Mutational analysis of a minibinder against a DUF86 domain-containing protein

The target is a DUF86 domain-containing protein from Campylobacterota.

Target sequence: MDKANISELIHFILQSIHLIKERFAPINSSDDFLANNDGLMRLDAISMRLQSIGEALKNIDKKERDFLLQVADKTYWSKIIKTREILTHHYIDIDAETIYDICSEKLDELEDNILKLQSKL

Starting binder sequence: MSERKKEAPWNFLIGVYKNGNHEQRKEMFEIYIEFLASEQTEEDLRKFVEKGRKLAEKYGNLRKVYEDFLKELQ

Structure prediction before any mutation:
């Protein structure tokens, strides 16, 4: 059991969620990401953090196969991990809209699920 | 799966982004990410096709986009 390593990955994910929320706070529409250099910097930073969360989730799954399944089904986690494949097609309009929708609608559920995972250690 | 069967769902998503409003694009994203997150078997593709059909029935402006997607699959 790699509890110490999984705990570190969970803390990384929680920290990453908080950073995304901070970077997202002044964004009121997907167009704000594209409006100026500050918006573009926020889009890039949030995109990188979302992809890093996906990698951390994959690493947890490698270290302890059924750990994530204690809290949510395989499809839920797979959707988060696979989001990077959409973002890597380099369609910035799609990226801005996708990232906006994730940040505005999905982060709280993710945070709650990660906190539940933390309680399972 | 063949290259066309891998590319067609993505091209459907792009078609909805080009022809739909934000609400329609959000619904299409959820349909697409569900397929992408699946094992992408022939059964998963059939589920994707059926959800695409329902989307095109719900939103008439997407009917042509869906029909083009079906042609690409053939």
């Amino acid at each position: 059991m790699d509890k110490a390593n999984i705990s570190e990955l969970i803390h990384f994910i929680l920290q990453s969620i908080h950073l995304i929320k901070e970077r997202f706070a002044p964004i009121n529409s997907s167009d704000d990401f594209l409006a100026n250099n500050d918006g573009l910097m926020r889009l890039d930073a949030i995109s990188m953090r979302l992809q890093s969360i996906g990698e951390a989730l994959k690493n947890i799954d490698k270290k302890e196969r059924d750990f994530l399944l204690q809290v949510a089904d395989k499809t839920y986690w797979s959707k988060i991990i696979k989001t990077r494949e959409i973002l890597t097609h380099h369609y910035i309009d799609i990226d801005a809209e996708t990232i906006y929708d994730i940040c505005s609608e999905k982060l709280d559920e993710l945070e709650d699920n990660i906190l539940k995972l933390q309680s399972k250690l | 799966m063949s290259e066309r069967k891998k590319e067609a769902p993505w091209n459907f998503l792009i078609g909805v982004y080009k022809n739909g409003n934000h609400e329609q694009r959000k619904e299409m994203f959820e349909i697409y990410i569900e397929f992408l997150a699946s094992e992408q078997t022939e059964e998963d593709l059939r589920k994707f096709v059926e959800k695409g059909r329902k989307l095109a029935e719900k939103y008439g402006n997407l009917r042509k986009v869906y029909e083009d997607f079906l042609k690409e699959l053939q």

All structures and binding outcomes described here come from computation, not measurement.

Round 1 tests binder mutation H22->R, and the predicted call is far better binding. In the binder's second helix, H22 only rests against target E97. Arginine keeps that contact and adds salt bridges to target E97 and D101. Its long, reliably positive side chain probably suits this acidic patch better than the shorter, mostly neutral histidine. R22 is carried forward.

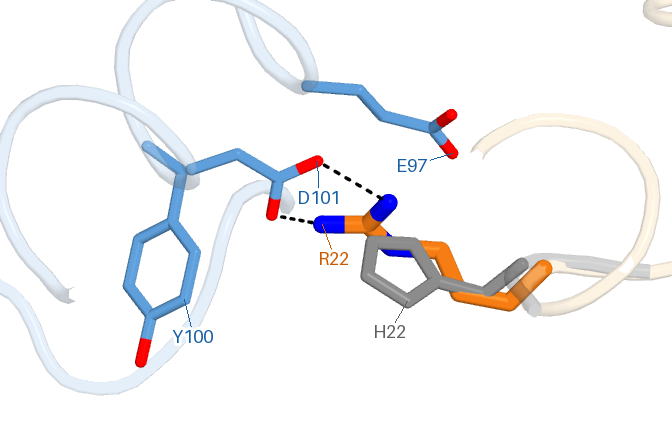
H22->R beside target E97, Y100 and D101, with the old side chain in gray, the new one in orange and target residues in blue. The close-ups each come from a single predicted structure, whose polar contacts are dashed; the description keeps to bonds found in a majority of the models.

In round 2, the expected effect of R22->N/Y32->M on affinity is strongly detrimental. Binder N22 still meets target E97 but forms no salt bridges, while M32, further along the second helix, lies against target I86 as the tyrosine did. Binder A37 and E39 also lose their polar links to target S78 and K74. Removing the charge is a likely cause, although Y32->M may contribute. Neither mutation is kept.

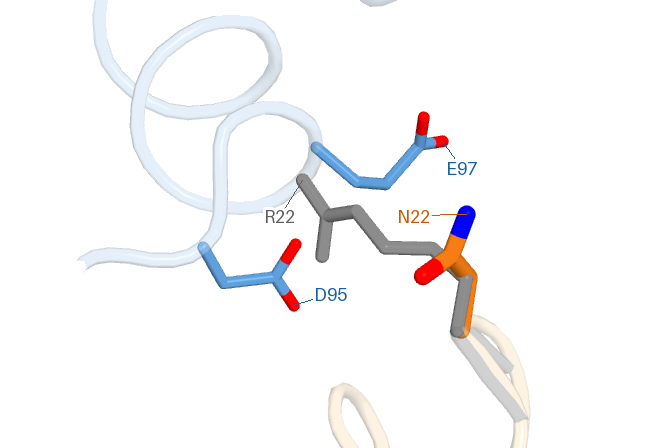
R22->N near target D95 and E97, with the old binder superimposed on the new pose.

In round 3, the I14->T/R22->I variant's modelled grip is looser than that of the best design so far. In the binder's first helix, T14 preserves the contact with target Y91. Binder I22, however, only grazes target E97 and cannot pair with its charge or that of D101. This again suggests a need for positive charge at position 22, and the variant is dropped.

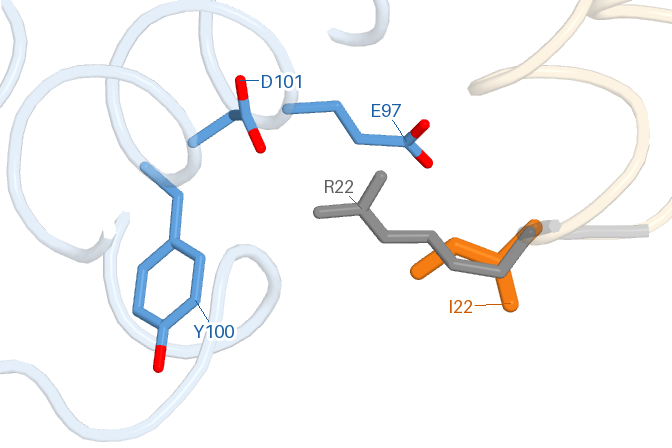
R22->I with target E97, Y100 and D101.

Under K26->V/Y32->A, in round 4, the interface is predicted to become much weaker. Beforehand, second-helix binder residues K26 and Y32 form a salt bridge with target E105 and cover target I86, respectively. The variant cannot be placed reliably on the target, so its contacts are unknown. Losing a charge and a broad nonpolar surface together plausibly removes too much support. Both mutations are discarded.

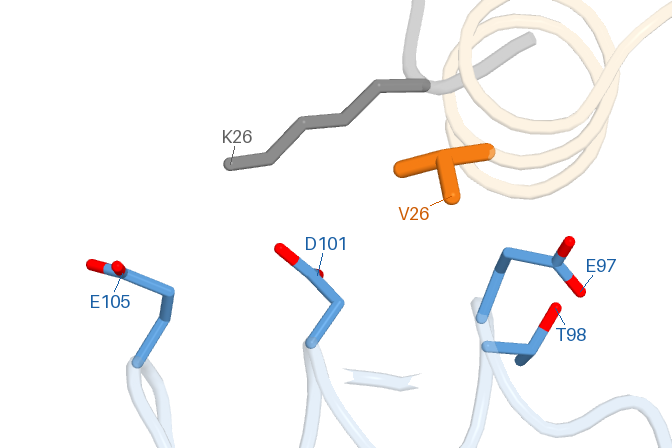
K26->V with target E97, T98, D101 and E105.

Round 5 concerns I33->L/A37->G, for which computed binding worsens sharply. Late in the binder's second helix, I33 lies against target K79 and K82, whereas leucine reaches only K79. Binder G37 retains the backbone hydrogen bond to target S78 but lacks the methyl group that fits against S78 and K79. Poorer packing may be responsible, along with glycine's tendency to destabilize helices. I33 and A37 stay.

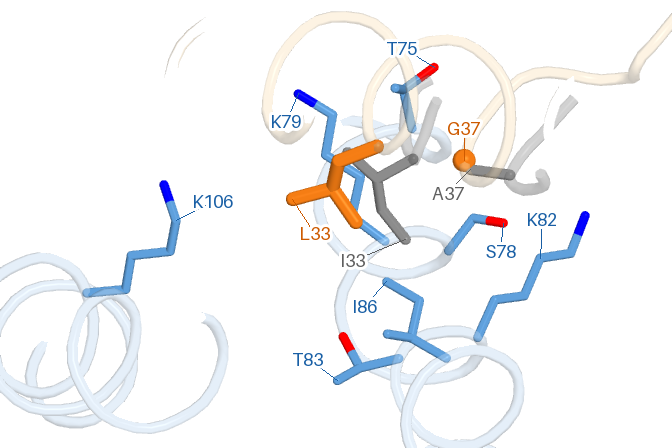
I33->L/A37->G among target residues including S78, K79 and K82.

With I14->K/Y17->F in place, in round 6, the target is predicted to be engaged better than by the best design so far. Binder K14 lies along target Y91, as isoleucine did, and adds a hydrogen bond to it. Binder F17, also in the first helix, maintains the contacts with target I94 and E97 without the hydroxyl. The new hydrogen bond is a plausible source of the gain, but neither mutation is tested alone. Both are carried forward alongside R22.

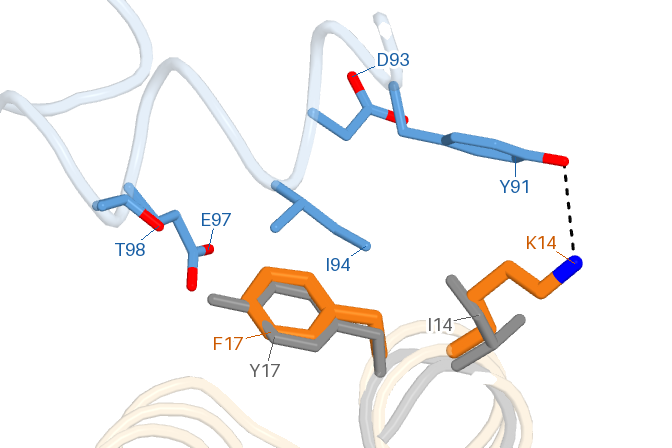
I14->K/Y17->F with target Y91, D93, I94, E97 and T98.

For W10->A/F29->T, in round 7, the predicted call is far worse binding. From the binder's first helix, W10 spans target I86, H89, Y91 and I94, while alanine makes no lasting contact. In the second helix, binder F29 sits against target I86 and T98, but threonine only skims T98. The smaller side chains probably leave this largely nonpolar surface poorly covered, despite new contacts from neighbouring residues. The pair is rejected.

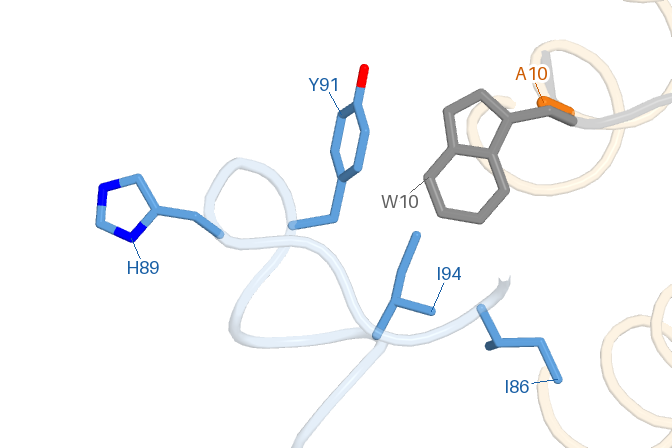
W10->A with target I86, H89, Y91 and I94.

In round 8, the computed effect of R25->Y on affinity is detrimental. At this second-helix binder position, tyrosine still touches target E97 and gains a hydrogen bond to target T98, but the salt bridge to E97 disappears. Binder R22 also leaves target D101 and picks up target S30 and D31. The new polar contacts apparently do not compensate for the original charge pairing, so R25 is retained.

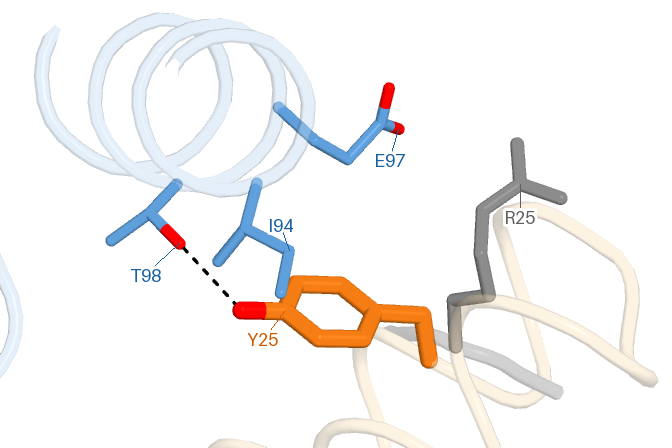
R25->Y with target I94, E97 and T98.

In round 9, the L13->I/L36->W variant is expected to grip the target more loosely. In the binder's first helix, L13 has a marginal contact with target I94 that isoleucine does not sustain. Near the end of the second helix, W36 keeps leucine's contacts with target K82, E85 and I86 and adds a hydrogen bond to E85, while binder W10 loses target H89. The bulky ring may disturb the neighbouring fit, though its effect is not isolated. Neither change is adopted.

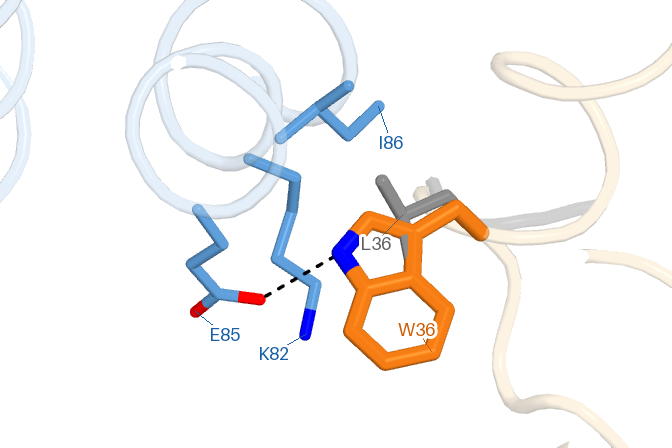
L36->W with target K82, E85 and I86.

Under R22->Y/I33->Y, in round 10, the modelled interface becomes weaker. Binder I33 contacts only target K79 at this stage, whereas Y33 also reaches target I86 and hydrogen-bonds to target T83 and the K79 backbone. Binder Y22 stays against target E97 but gives up the salt bridges to E97 and D101. That loss may outweigh any benefit from Y33, whose own effect remains unknown. The variant is set aside.

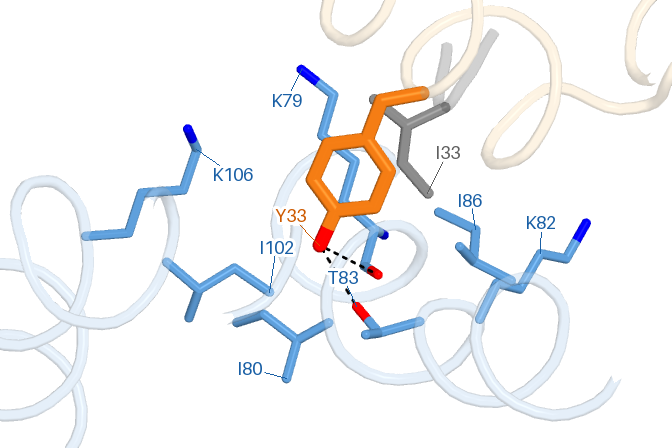
I33->Y among target residues including K79, K82, T83 and I86.

Round 11 examines L36->Y, for which predicted binding worsens. Like tryptophan, tyrosine at binder position 36 keeps the contacts with target K82, E85 and I86 and adds a hydrogen bond to E85. Binder A37 also gains contact with target K82. These contacts do not explain the decline, and they show that an added hydrogen bond need not improve a design. L36 remains.

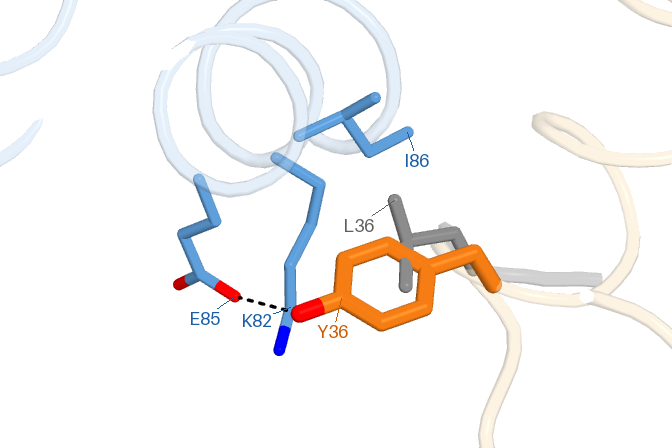
L36->Y with target K82, E85 and I86.

With L36->I/A37->L in place, in round 12, computed engagement of the target is far worse than for the best design so far. No dependable bound arrangement emerges for comparison. Beforehand, binder L36 rests on target K82, E85 and I86, and binder A37 sits close against target S78 and K79. Leucine may be too large for the alanine site, and isoleucine's branching near the backbone may fit poorly at position 36. Both are discarded.

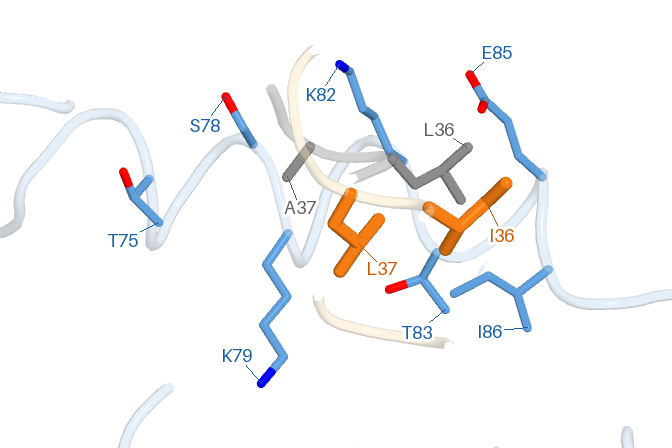
L36->I/A37->L among target residues including S78, K79, K82, E85 and I86.

For F17->V, in round 13, the computed call is far worse binding. Binder V17 still touches target I94 but no longer reaches target E97. Binder R22 also loses its packing against E97 and its salt bridges to target E97 and D101. The aromatic ring may therefore both fill space and help hold the nearby charged contacts in position. F17 is kept.

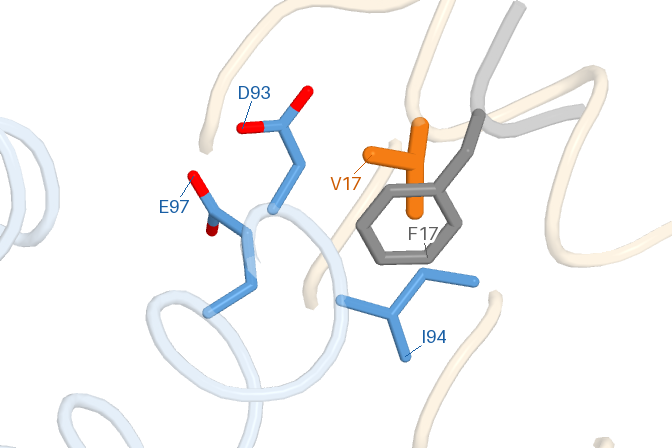
F17->V with target D93, I94 and E97.

In round 14, the predicted effect of K14->Q/E30->W on affinity is strongly detrimental. Binder Q14 lacks lysine's hydrogen bond to target Y91 and only brushes Y91 and I94. In the second helix, binder E30 lightly touches target K79 and K106, whereas W30 settles against K106. Both the reduced contact with Y91 and the removal of a negative charge near target lysines could contribute. The pair is not retained.

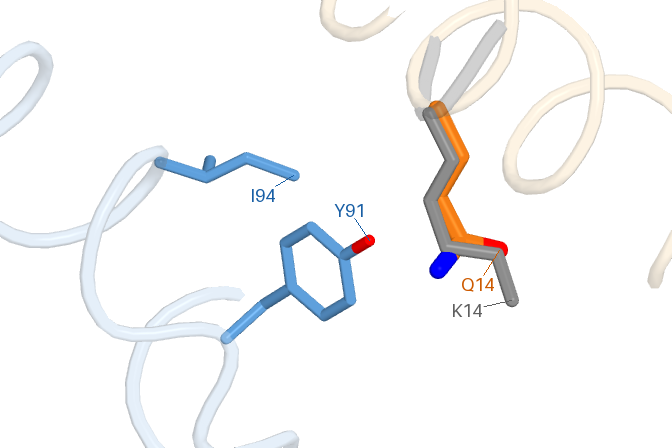
K14->Q with target Y91 and I94.

Round 15 concerns F29->Y/L55->F, for which modelled binding improves. Binder Y29 contacts target I86 and T98 just as phenylalanine does. Position 55, in the binder's third helix, has no persistent target contact with either side chain. The contacts thus leave the gain unexplained, although the added hydroxyl or altered packing within the binder could play a part. Both mutations are carried forward.

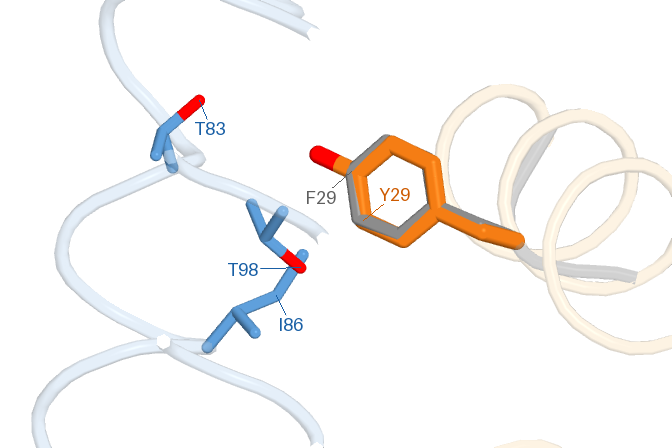
F29->Y with target T83, I86 and T98.

Under K26->Q/E34->G, in round 16, the interface is expected to become much weaker. Binder Q26 offers a hydrogen bond to target D101 in place of lysine's packing there and its salt bridge to target E105. In the same helix, G34 eliminates the glutamate's salt bridge to target K79, and binder R22 loses its own to D101. Lost charge pairing and a more flexible helix are both plausible causes. Neither mutation is kept.

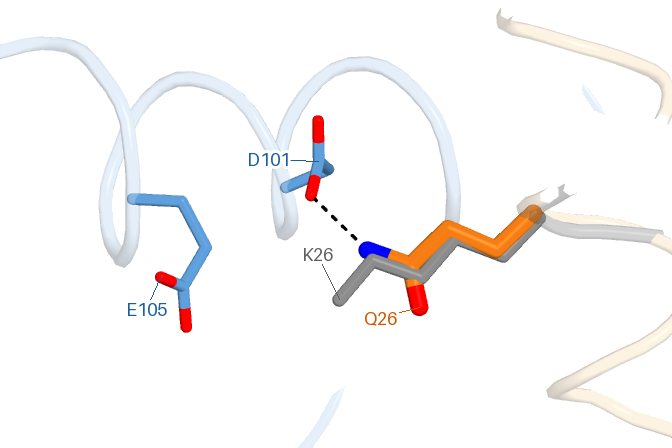
K26->Q with target D101 and E105.

The best design overall is that of round 15, carrying I14->K/Y17->F/H22->R/F29->Y/L55->F. It is predicted to bind far better than the starting design, and its interface is modelled with confidence.

Final binder sequence: MSERKKEAPWNFLKGVFKNGNREQRKEMYEIYIEFLASEQTEEDLRKFVEKGRKFAEKYGNLRKVYEDFLKELQ

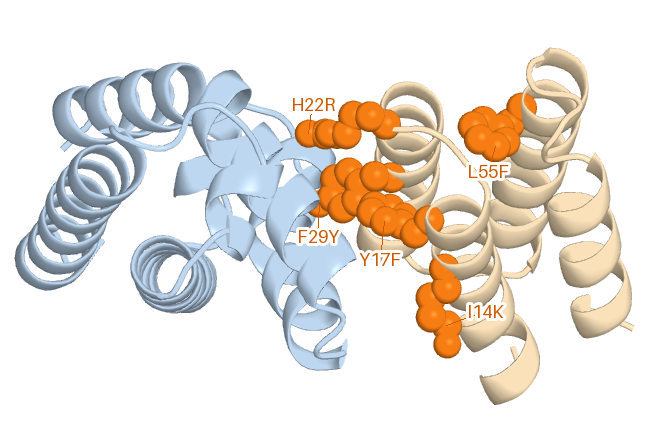
The whole final complex, with the target in pale blue, the binder in pale orange and side chains that differ from the start as orange spheres.

The predictions favor a binder that covers the target's nonpolar surface and matches the charges around it. The target's acidic E97, D101 and E105 call for long, positive side chains, supplied by binder R22, R25 and K26, with single mutations supporting the arginines directly. Binder E30, E34 and E39 complement target K106, K79 and K74, respectively, although their individual contributions are untested.

Across target I86, Y91, I94 and T98, the favored binder has aromatic residues at positions 10, 17, 29 and 32, with the clearest evidence at 17, and a lysine at 14 that can both lie along Y91 and hydrogen-bond to it. Near target S78, K79 and K82, it keeps aliphatic I33 and L36 and the small A37.

The predictions argue against neutralizing the binder's positive cluster, shrinking its aromatic residues, placing an aromatic ring at position 36 or introducing glycine into the second helix, though several of these cautions rest on paired mutations. They favor new hydrogen bonds only where the existing salt bridges and close fit are preserved.